The starting design is an antibody Fv set against a gamma-glutamylcyclotransferase family protein from Gammaproteobacteria. All structures and outcomes here are computed predictions, unverified by measurement.

Target: MQHLHQAIQHCPRVAVYGTLKYGHRNHHWLNGADMLGQDRLTGITLYDLGPYPGAKLTPSTGVTVEVYAIYAEQLARLDELEDYLHNSPDKGMYDRRVLATQYGDAWCYIYNPPVEATSQIKSGEW

Starting design: VH: QVQLVQSGAEVKKPGASVKVSCKAFGYTFTYSTLHWVRQAPGQGLEWVGWIKNESGETNYAQKFQGRVTMTRDTSISTAYMELSRLRSDDTAVYYCARLNLKSDALYIWGQGTMVTVSS VL: DIQMTQSPSSVSASVGDRVTIACRASESIDNDLNWYQQRPGKAPQLLIYAASYLHSGVPSRFSGSGSGTDFTLTINSLQPEDFATYYCQQYDSYPLTFGGGTKLEIK

The two are predicted to dock like this:
Amino acid sequence: MQHLHQAIQHCPRVAVYGTLKYGHRNHHWLNGADMLGQDRLTGITLYDLGPYPGAKLTPSTGVTVEVYAIYAEQLARLDELEDYLHNSPDKGMYDRRVLATQYGDAWCYIYNPPVEATSQIKSGEW
Amino acid sequence: QVQLVQSGAEVKKPGASVKVSCKAFGYTFTYSTLHWVRQAPGQGLEWVGWIKNESGETNYAQKFQGRVTMTRDTSISTAYMELSRLRSDDTAVYYCARLNLKSDALYIWGQGTMVTVSS
Amino acid sequence: DIQMTQSPSSVSASVGDRVTIACRASESIDNDLNWYQQRPGKAPQLLIYAASYLHSGVPSRFSGSGSGTDFTLTINSLQPEDFATYYCQQYDSYPLTFGGGTKLEIK
């Protein structure tokens, strides 16, 4: 838990682009979190992975995100959902990186495995 | 490195109980769900149940209801499966496996624990 | 309970062959199907999730297809390390159930 408290002290927000968005199947993982608003991030590219999307840290015309204020226990549950491994970030299904948003810096989950260019979601909308 | 390390092989007599442990390394155990799956010698895979490590909530296959108890100790990142009133047809390798919540698949497996039930 | 029926129960094939393994569910499970590989003496390993999506690190010679009740696993250009038993598994409803397995033998 200590590493999670440090992560939240550093950055108390998450930017979500997929199944965690309002009205999507995993949104309930954010129950109790304050939605700060919507933003469009050009520093990531969105890919279709079937039942869920993934983002890569590459430039794009924009990916629509929702930004939420979160606390350590919520981040811990999101890390389990996304298979983020804090001691080995490149070994999980997703890494997470701090990205700038209009609401401040936010954690954003970044898909580690390779993607096919043909699976890109050019609209930036999941 | 993410892994699940299980306790060693057990030899039991009919009517006894066995408690198999599964220790997690390399990830935050508390928020994970672990499944238990067994495999009799030369046979296929059979689901026993799961435990949510945070809450202690469990779900058992009906076949094991009343004989299986799954618990965990989050302070040592360890899950347990106890099977009582053992019969010879409970002889199997017992696996713990971590559920991937994105894919709903069992993607990290322990090495297995052989439980032999014989008179 | 949803019963999963695999066929064939075993298959012999040569390196480089294309092998197809079938899995049938007793009722519709949409795409809620996983495939596992189990090498002798080892724990199972995930190959495919949601019927058709390769797990990270799985070679592209593996593919899955199907929906509803009928599913297939295909191995293109069989390699020596593919000698194993393959299991399908549904997660549409509890209890989770596995197919009986298909043993793939080289030659």

Numbering runs sequentially along each chain, following no antibody scheme. The heavy chain covers the target's acidic stretch from Glu80 to Asp83: in CDR-H3, Arg98 and Lys102 form salt bridges, while Leu101 reaches target Trp29. Nearby, heavy Tyr31 lies along a helix and heavy Glu54 pairs with target Arg77. The light chain meets the target loop from Leu49 to Tyr52.

Trial 1 introduces light Y53W/H55Y in CDR-L2. Tyr53 rests on target Leu49, Gly50 and Pro51, while His55 has no lasting contact. Carrying both substitutions, the Fv is predicted to bind more strongly than the start, and it becomes the working design. Trp53 trades Pro51 for Asp48, and Tyr55 stays clear of the target. The broader indole may cover the loop better, though neither substitution is tested alone.

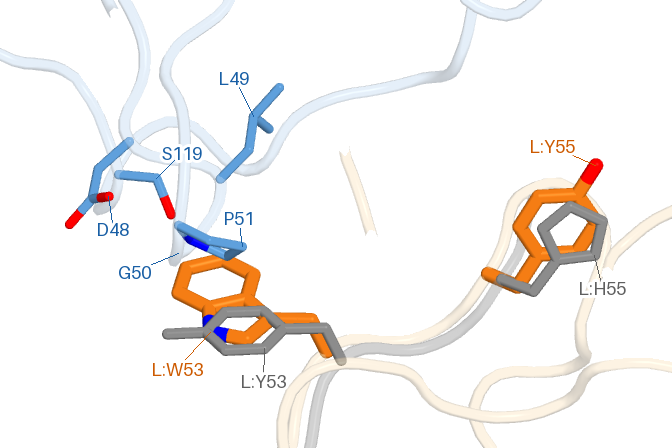
Light Y53W/H55Y with target Asp48 to Pro51, showing old side chains in gray, new ones in orange and target residues in blue. Each close-up shows one of several predicted models, with close polar atoms joined by dashes; some don't hold up in repeat predictions, and the text doesn't count them.

Trial 2 makes heavy T33I/L101K. Thr33 stands off the target, whereas Leu101 nestles against target Trp29, Glu80 and Leu81. The change sharply decreases predicted affinity and is discarded. Ile33 grazes Glu80, and Lys101 keeps the leucine's neighbours. Placing a charge against tryptophan and leucine may cost more than the nearby glutamate repays.

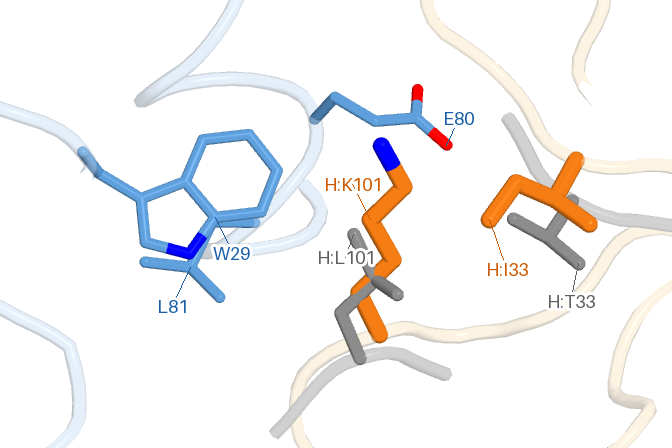
Heavy T33I/L101K with target Trp29, Glu80 and Leu81.

Trial 3 evaluates heavy Y107F, at a CDR-H3 tyrosine that both leans on target Asp83 and hydrogen-bonds to it. This variant is computed to bind more strongly than the working design and replaces it. Phe107 keeps the packing without the hydrogen bond. Such a bond must repay the cost of stripping water from both partners, and this one perhaps does not.

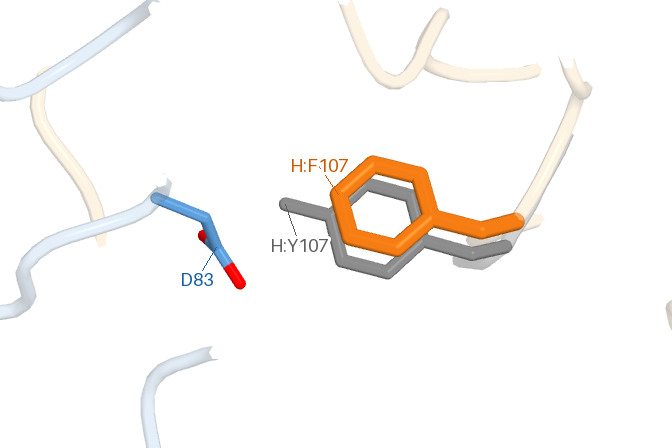
Heavy Y107F beside target Asp83.

Trial 4 makes heavy N100D, where the CDR-H3 asparagine only brushes target Met93. With it, the Fv is expected to be a weaker binder, so Asn100 stays. Asp100 makes the same marginal contact, and elsewhere heavy Glu54 comes close to the like-charged target Glu73. Repulsion from an acidic surface is a plausible cause.

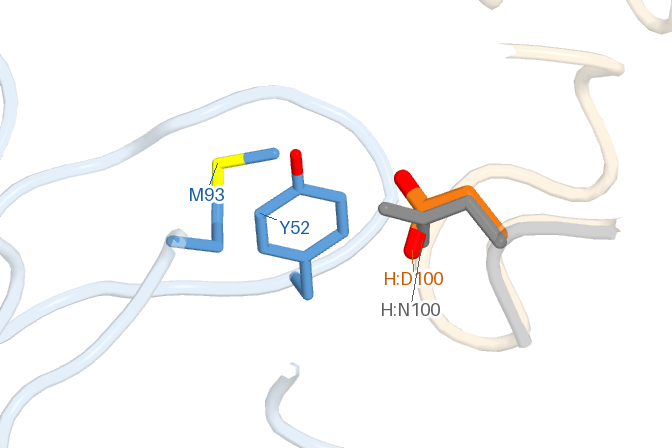
Heavy N100D with target Tyr52 and Met93.

Trial 5 combines heavy S32Y with light W53Y. Ser32, in CDR-H1, sits against target Glu80, and Trp53 covers target Asp48 to Gly50. Together the changes greatly decrease modelled affinity and are dropped. No reliable bound arrangement emerges, so new contacts cannot be read. Since the starting design accommodates Tyr53, crowding by the new ring at heavy 32 is a reasonable suspicion.

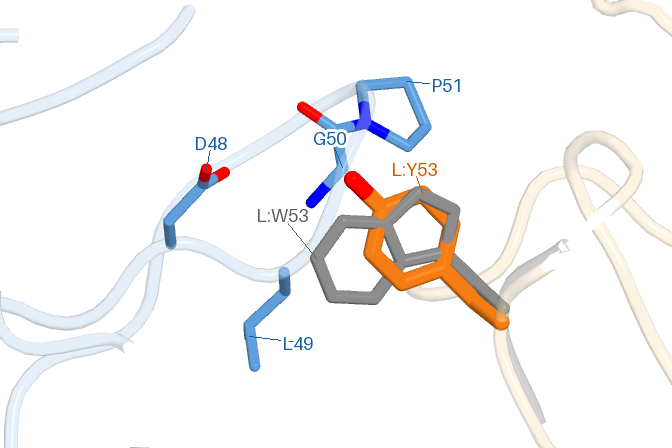
Light W53Y, laid onto the earlier design's pose, with target Asp48 to Pro51.

Trial 6 evaluates heavy Y31S/R98Y with light S56F. Tyr31 lies on target Ala76, Arg77 and Glu80, Arg98 bridges target Glu80 and Asp83, and Ser56 touches target Pro113. This variant is predicted to bind far more weakly and is set aside. Its placement is uncertain. Removing a cation from between two carboxylates is probably costly, but its share cannot be separated from the other changes.

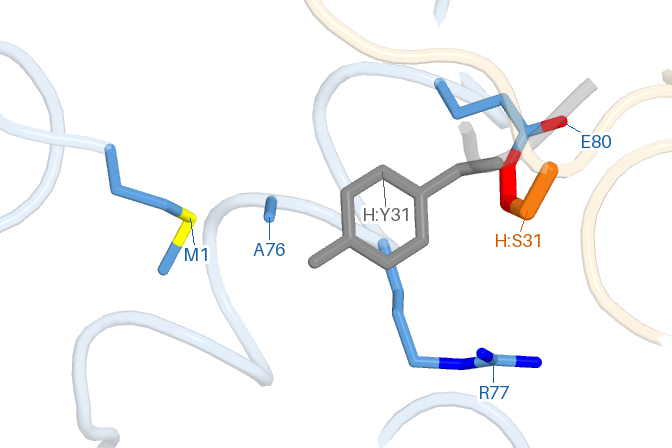
Heavy Y31S with target Met1, Ala76, Arg77 and Glu80.

Trial 7 joins heavy R98Y/N100I to light Y49V. Arg98 holds its salt bridges, and Asn100 skims target Met93. Light Tyr49, a framework residue, presses on target Pro51 and Tyr52 and hydrogen-bonds to that tyrosine and the target's Leu49 backbone. Carrying these substitutions, the Fv is expected to be a much weaker binder, and the working design stands. Again no dependable pose appears, perhaps because both chains give up polar anchors at once.

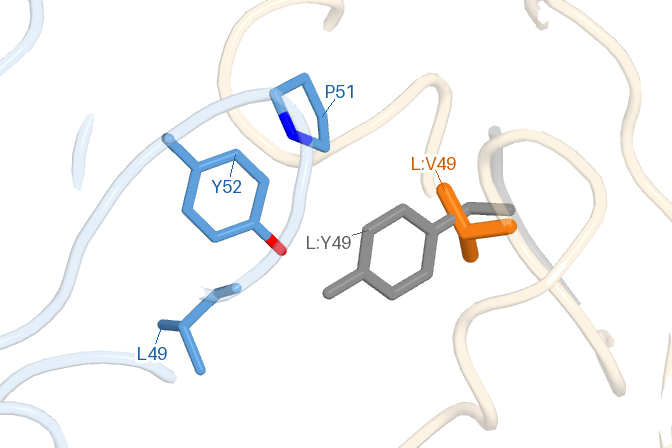
Light Y49V, laid onto the earlier design's pose, with target Leu49, Pro51 and Tyr52.

Trial 8 pairs heavy Y31F with light S56A, changing the tyrosine on target Ala76, Arg77 and Glu80 and the serine on target Pro113. The change leaves predicted affinity about the same and is not adopted. Phe31 and Ala56 keep those partners. Each lacks only a hydroxyl, which suggests that these positions contribute mainly through packing.

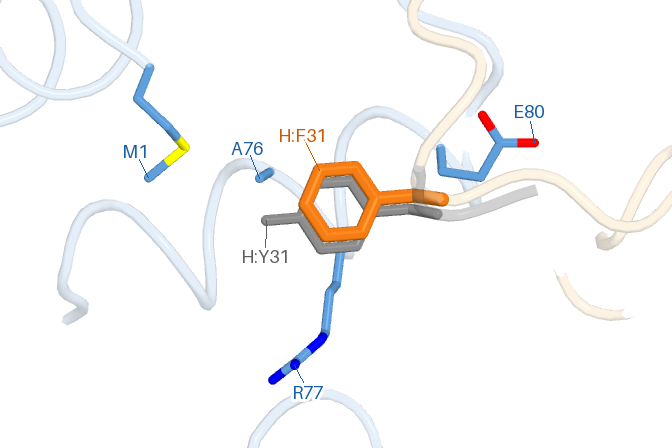
Heavy Y31F with target Met1, Ala76, Arg77 and Glu80.

Trial 9 evaluates heavy S32M/K102Q. Ser32 abuts target Glu80. Lys102 lies among target Tyr52, Leu81 and Tyr94, with a salt bridge to Glu82 and a backbone hydrogen bond to Arg25. This variant is computed to bind far more weakly and is rejected. Met32 still meets Glu80. Gln102 gains hydrogen bonds to target Thr19, Asn26 and Glu82, but loses the salt bridge and the Tyr94 contact. Neutral bonds may be a poor exchange for the ion pair, although methionine's bulk could also be responsible.

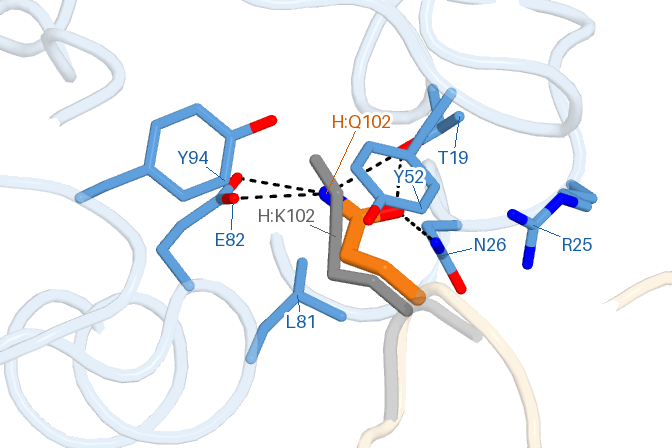
Heavy K102Q among target Thr19, Arg25, Asn26, Tyr52, Leu81, Glu82 and Tyr94.

Trial 10 makes heavy F107M, replacing the ring that rests on target Asp83. With methionine, the Fv is predicted to be a much weaker binder, so Phe107 remains. The variant cannot be placed on the target with confidence. Both tyrosine and phenylalanine support a defined complex, so a flat, rigid ring may brace CDR-H3 in a way a flexible chain cannot.

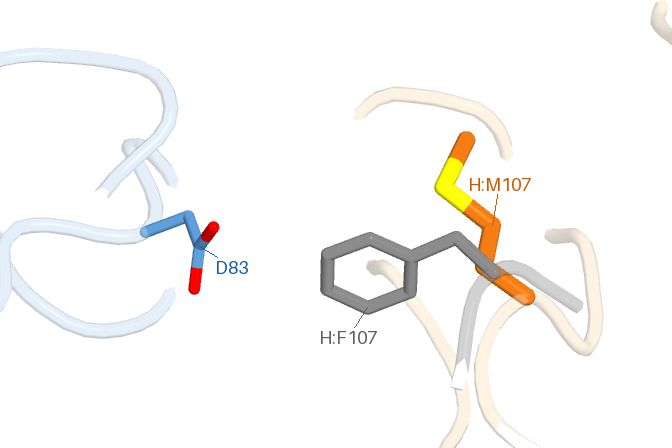
Heavy F107M beside target Asp83.

Trial 11 combines heavy F107Y with light W53Y, at the rings touching target Asp83 and Asp48 to Gly50 respectively. Restoring both tyrosines greatly decreases computed affinity, and neither is kept. Their original contacts return, including the hydrogen bond to Asp83, but heavy Lys102 loses its bond to target Arg25 and light Tyr49 its bond to the target's Leu49 backbone. The two rings may therefore influence how the wider interface seats. Light Tyr55 is still present and apparently cannot sustain the earlier gains alone.

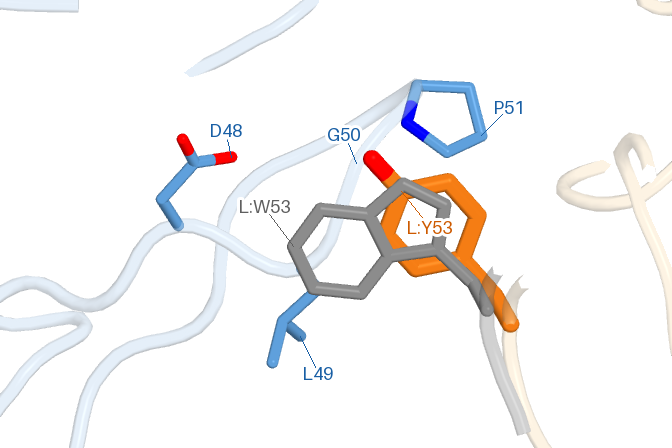
Light W53Y with target Asp48, Leu49, Gly50 and Pro51.

Trial 12 evaluates heavy T28D/L34I/K52N. Thr28 makes glancing contact with target Glu80, while Leu34 in CDR-H1 and Lys52 in CDR-H2 make none that persists. This variant is predicted to bind more strongly and becomes the working design. Asp28 just reaches target His3 and Glu80, and the other two remain out of contact. The contacts do not explain the gain.

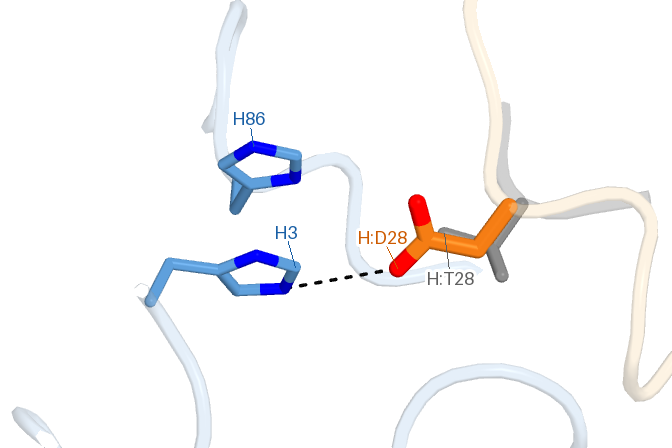
Heavy T28D with target His3 and His86.

Trial 13 pairs heavy Y31V with light Y49M. The first tyrosine covers target Ala76, Arg77 and Glu80, and the second engages target Leu49, Pro51 and Tyr52. Carrying both substitutions, the Fv is expected to be a far weaker binder and is passed over. Val31 no longer reaches Arg77, and Met49 loses the hydrogen bonds and only grazes Tyr52. Thinner contact at either site could account for the loss.

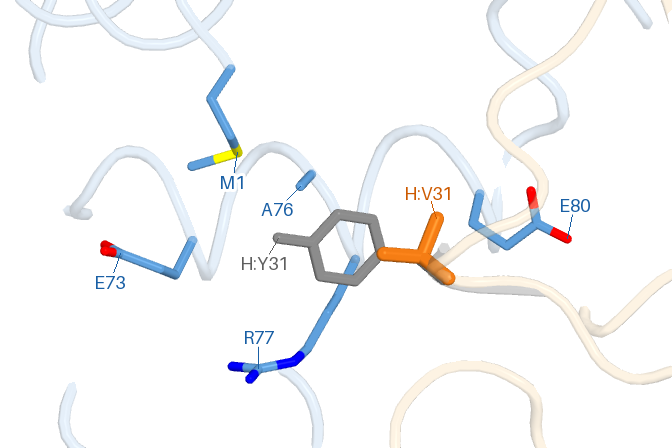
Heavy Y31V with target Glu73, Ala76, Arg77 and Glu80.

Trial 14 makes heavy S32T/N100D with light S56R. Ser32 touches target Glu80, Asn100 lightly meets target Met93, and Ser56 rests on target Pro113. The combination steeply decreases modelled affinity and is not retained. Thr32 keeps Glu80, and Asp100 drifts out of contact. Arg56 keeps Pro113, adds Met93 and hydrogen-bonds to the target backbone at Lys91 and Gly92. Any benefit from these contacts seems outweighed, perhaps by Asp100, already unfavorable alone, or by the branched side chain at heavy 32.

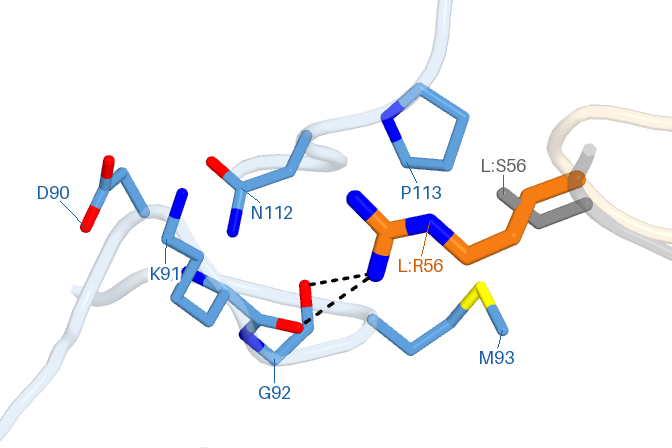
Light S56R with target Lys91, Gly92, Met93 and Pro113.

The best design overall is that of trial 12, carrying heavy T28D/L34I/K52N/Y107F and light Y53W/H55Y. It is predicted to bind far more strongly than the start, with a confidently modelled interface.

Final design: VH: QVQLVQSGAEVKKPGASVKVSCKAFGYDFTYSTIHWVRQAPGQGLEWVGWINNESGETNYAQKFQGRVTMTRDTSISTAYMELSRLRSDDTAVYYCARLNLKSDALFIWGQGTMVTVSS VL: DIQMTQSPSSVSASVGDRVTIACRASESIDNDLNWYQQRPGKAPQLLIYAASWLYSGVPSRFSGSGSGTDFTLTINSLQPEDFATYYCQQYDSYPLTFGGGTKLEIK

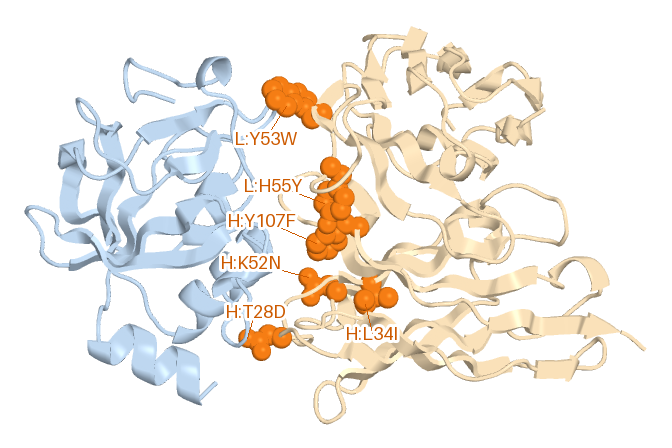
The whole final complex, with the target pale blue, the binder pale orange and side chains that differ from the start as orange spheres.

Against this target, the predictions favor positive charges placed at its carboxylates, with nonpolar packing alongside. Heavy Arg98 serves target Glu80 and Asp83, heavy Lys102 serves Glu82, and heavy Leu101 suits the patch at Trp29 and Leu81. The clearest preference is at heavy 107, where phenylalanine is favored over tyrosine and strongly over methionine. Elsewhere the evidence comes mostly from combined substitutions. It points to tyrosine or phenylalanine at heavy 31, a small serine at heavy 32, and light Tyr49 and Trp53 against the target loop from Asp48 to Tyr52.

The predictions disfavor aspartate at heavy 100 and, less directly, lysine at heavy 101, larger side chains at heavy 32, and removal of the interface's cations or aromatic rings. They give little reason to pursue extra hydrogen bonds at the expense of those ion pairs and packed rings.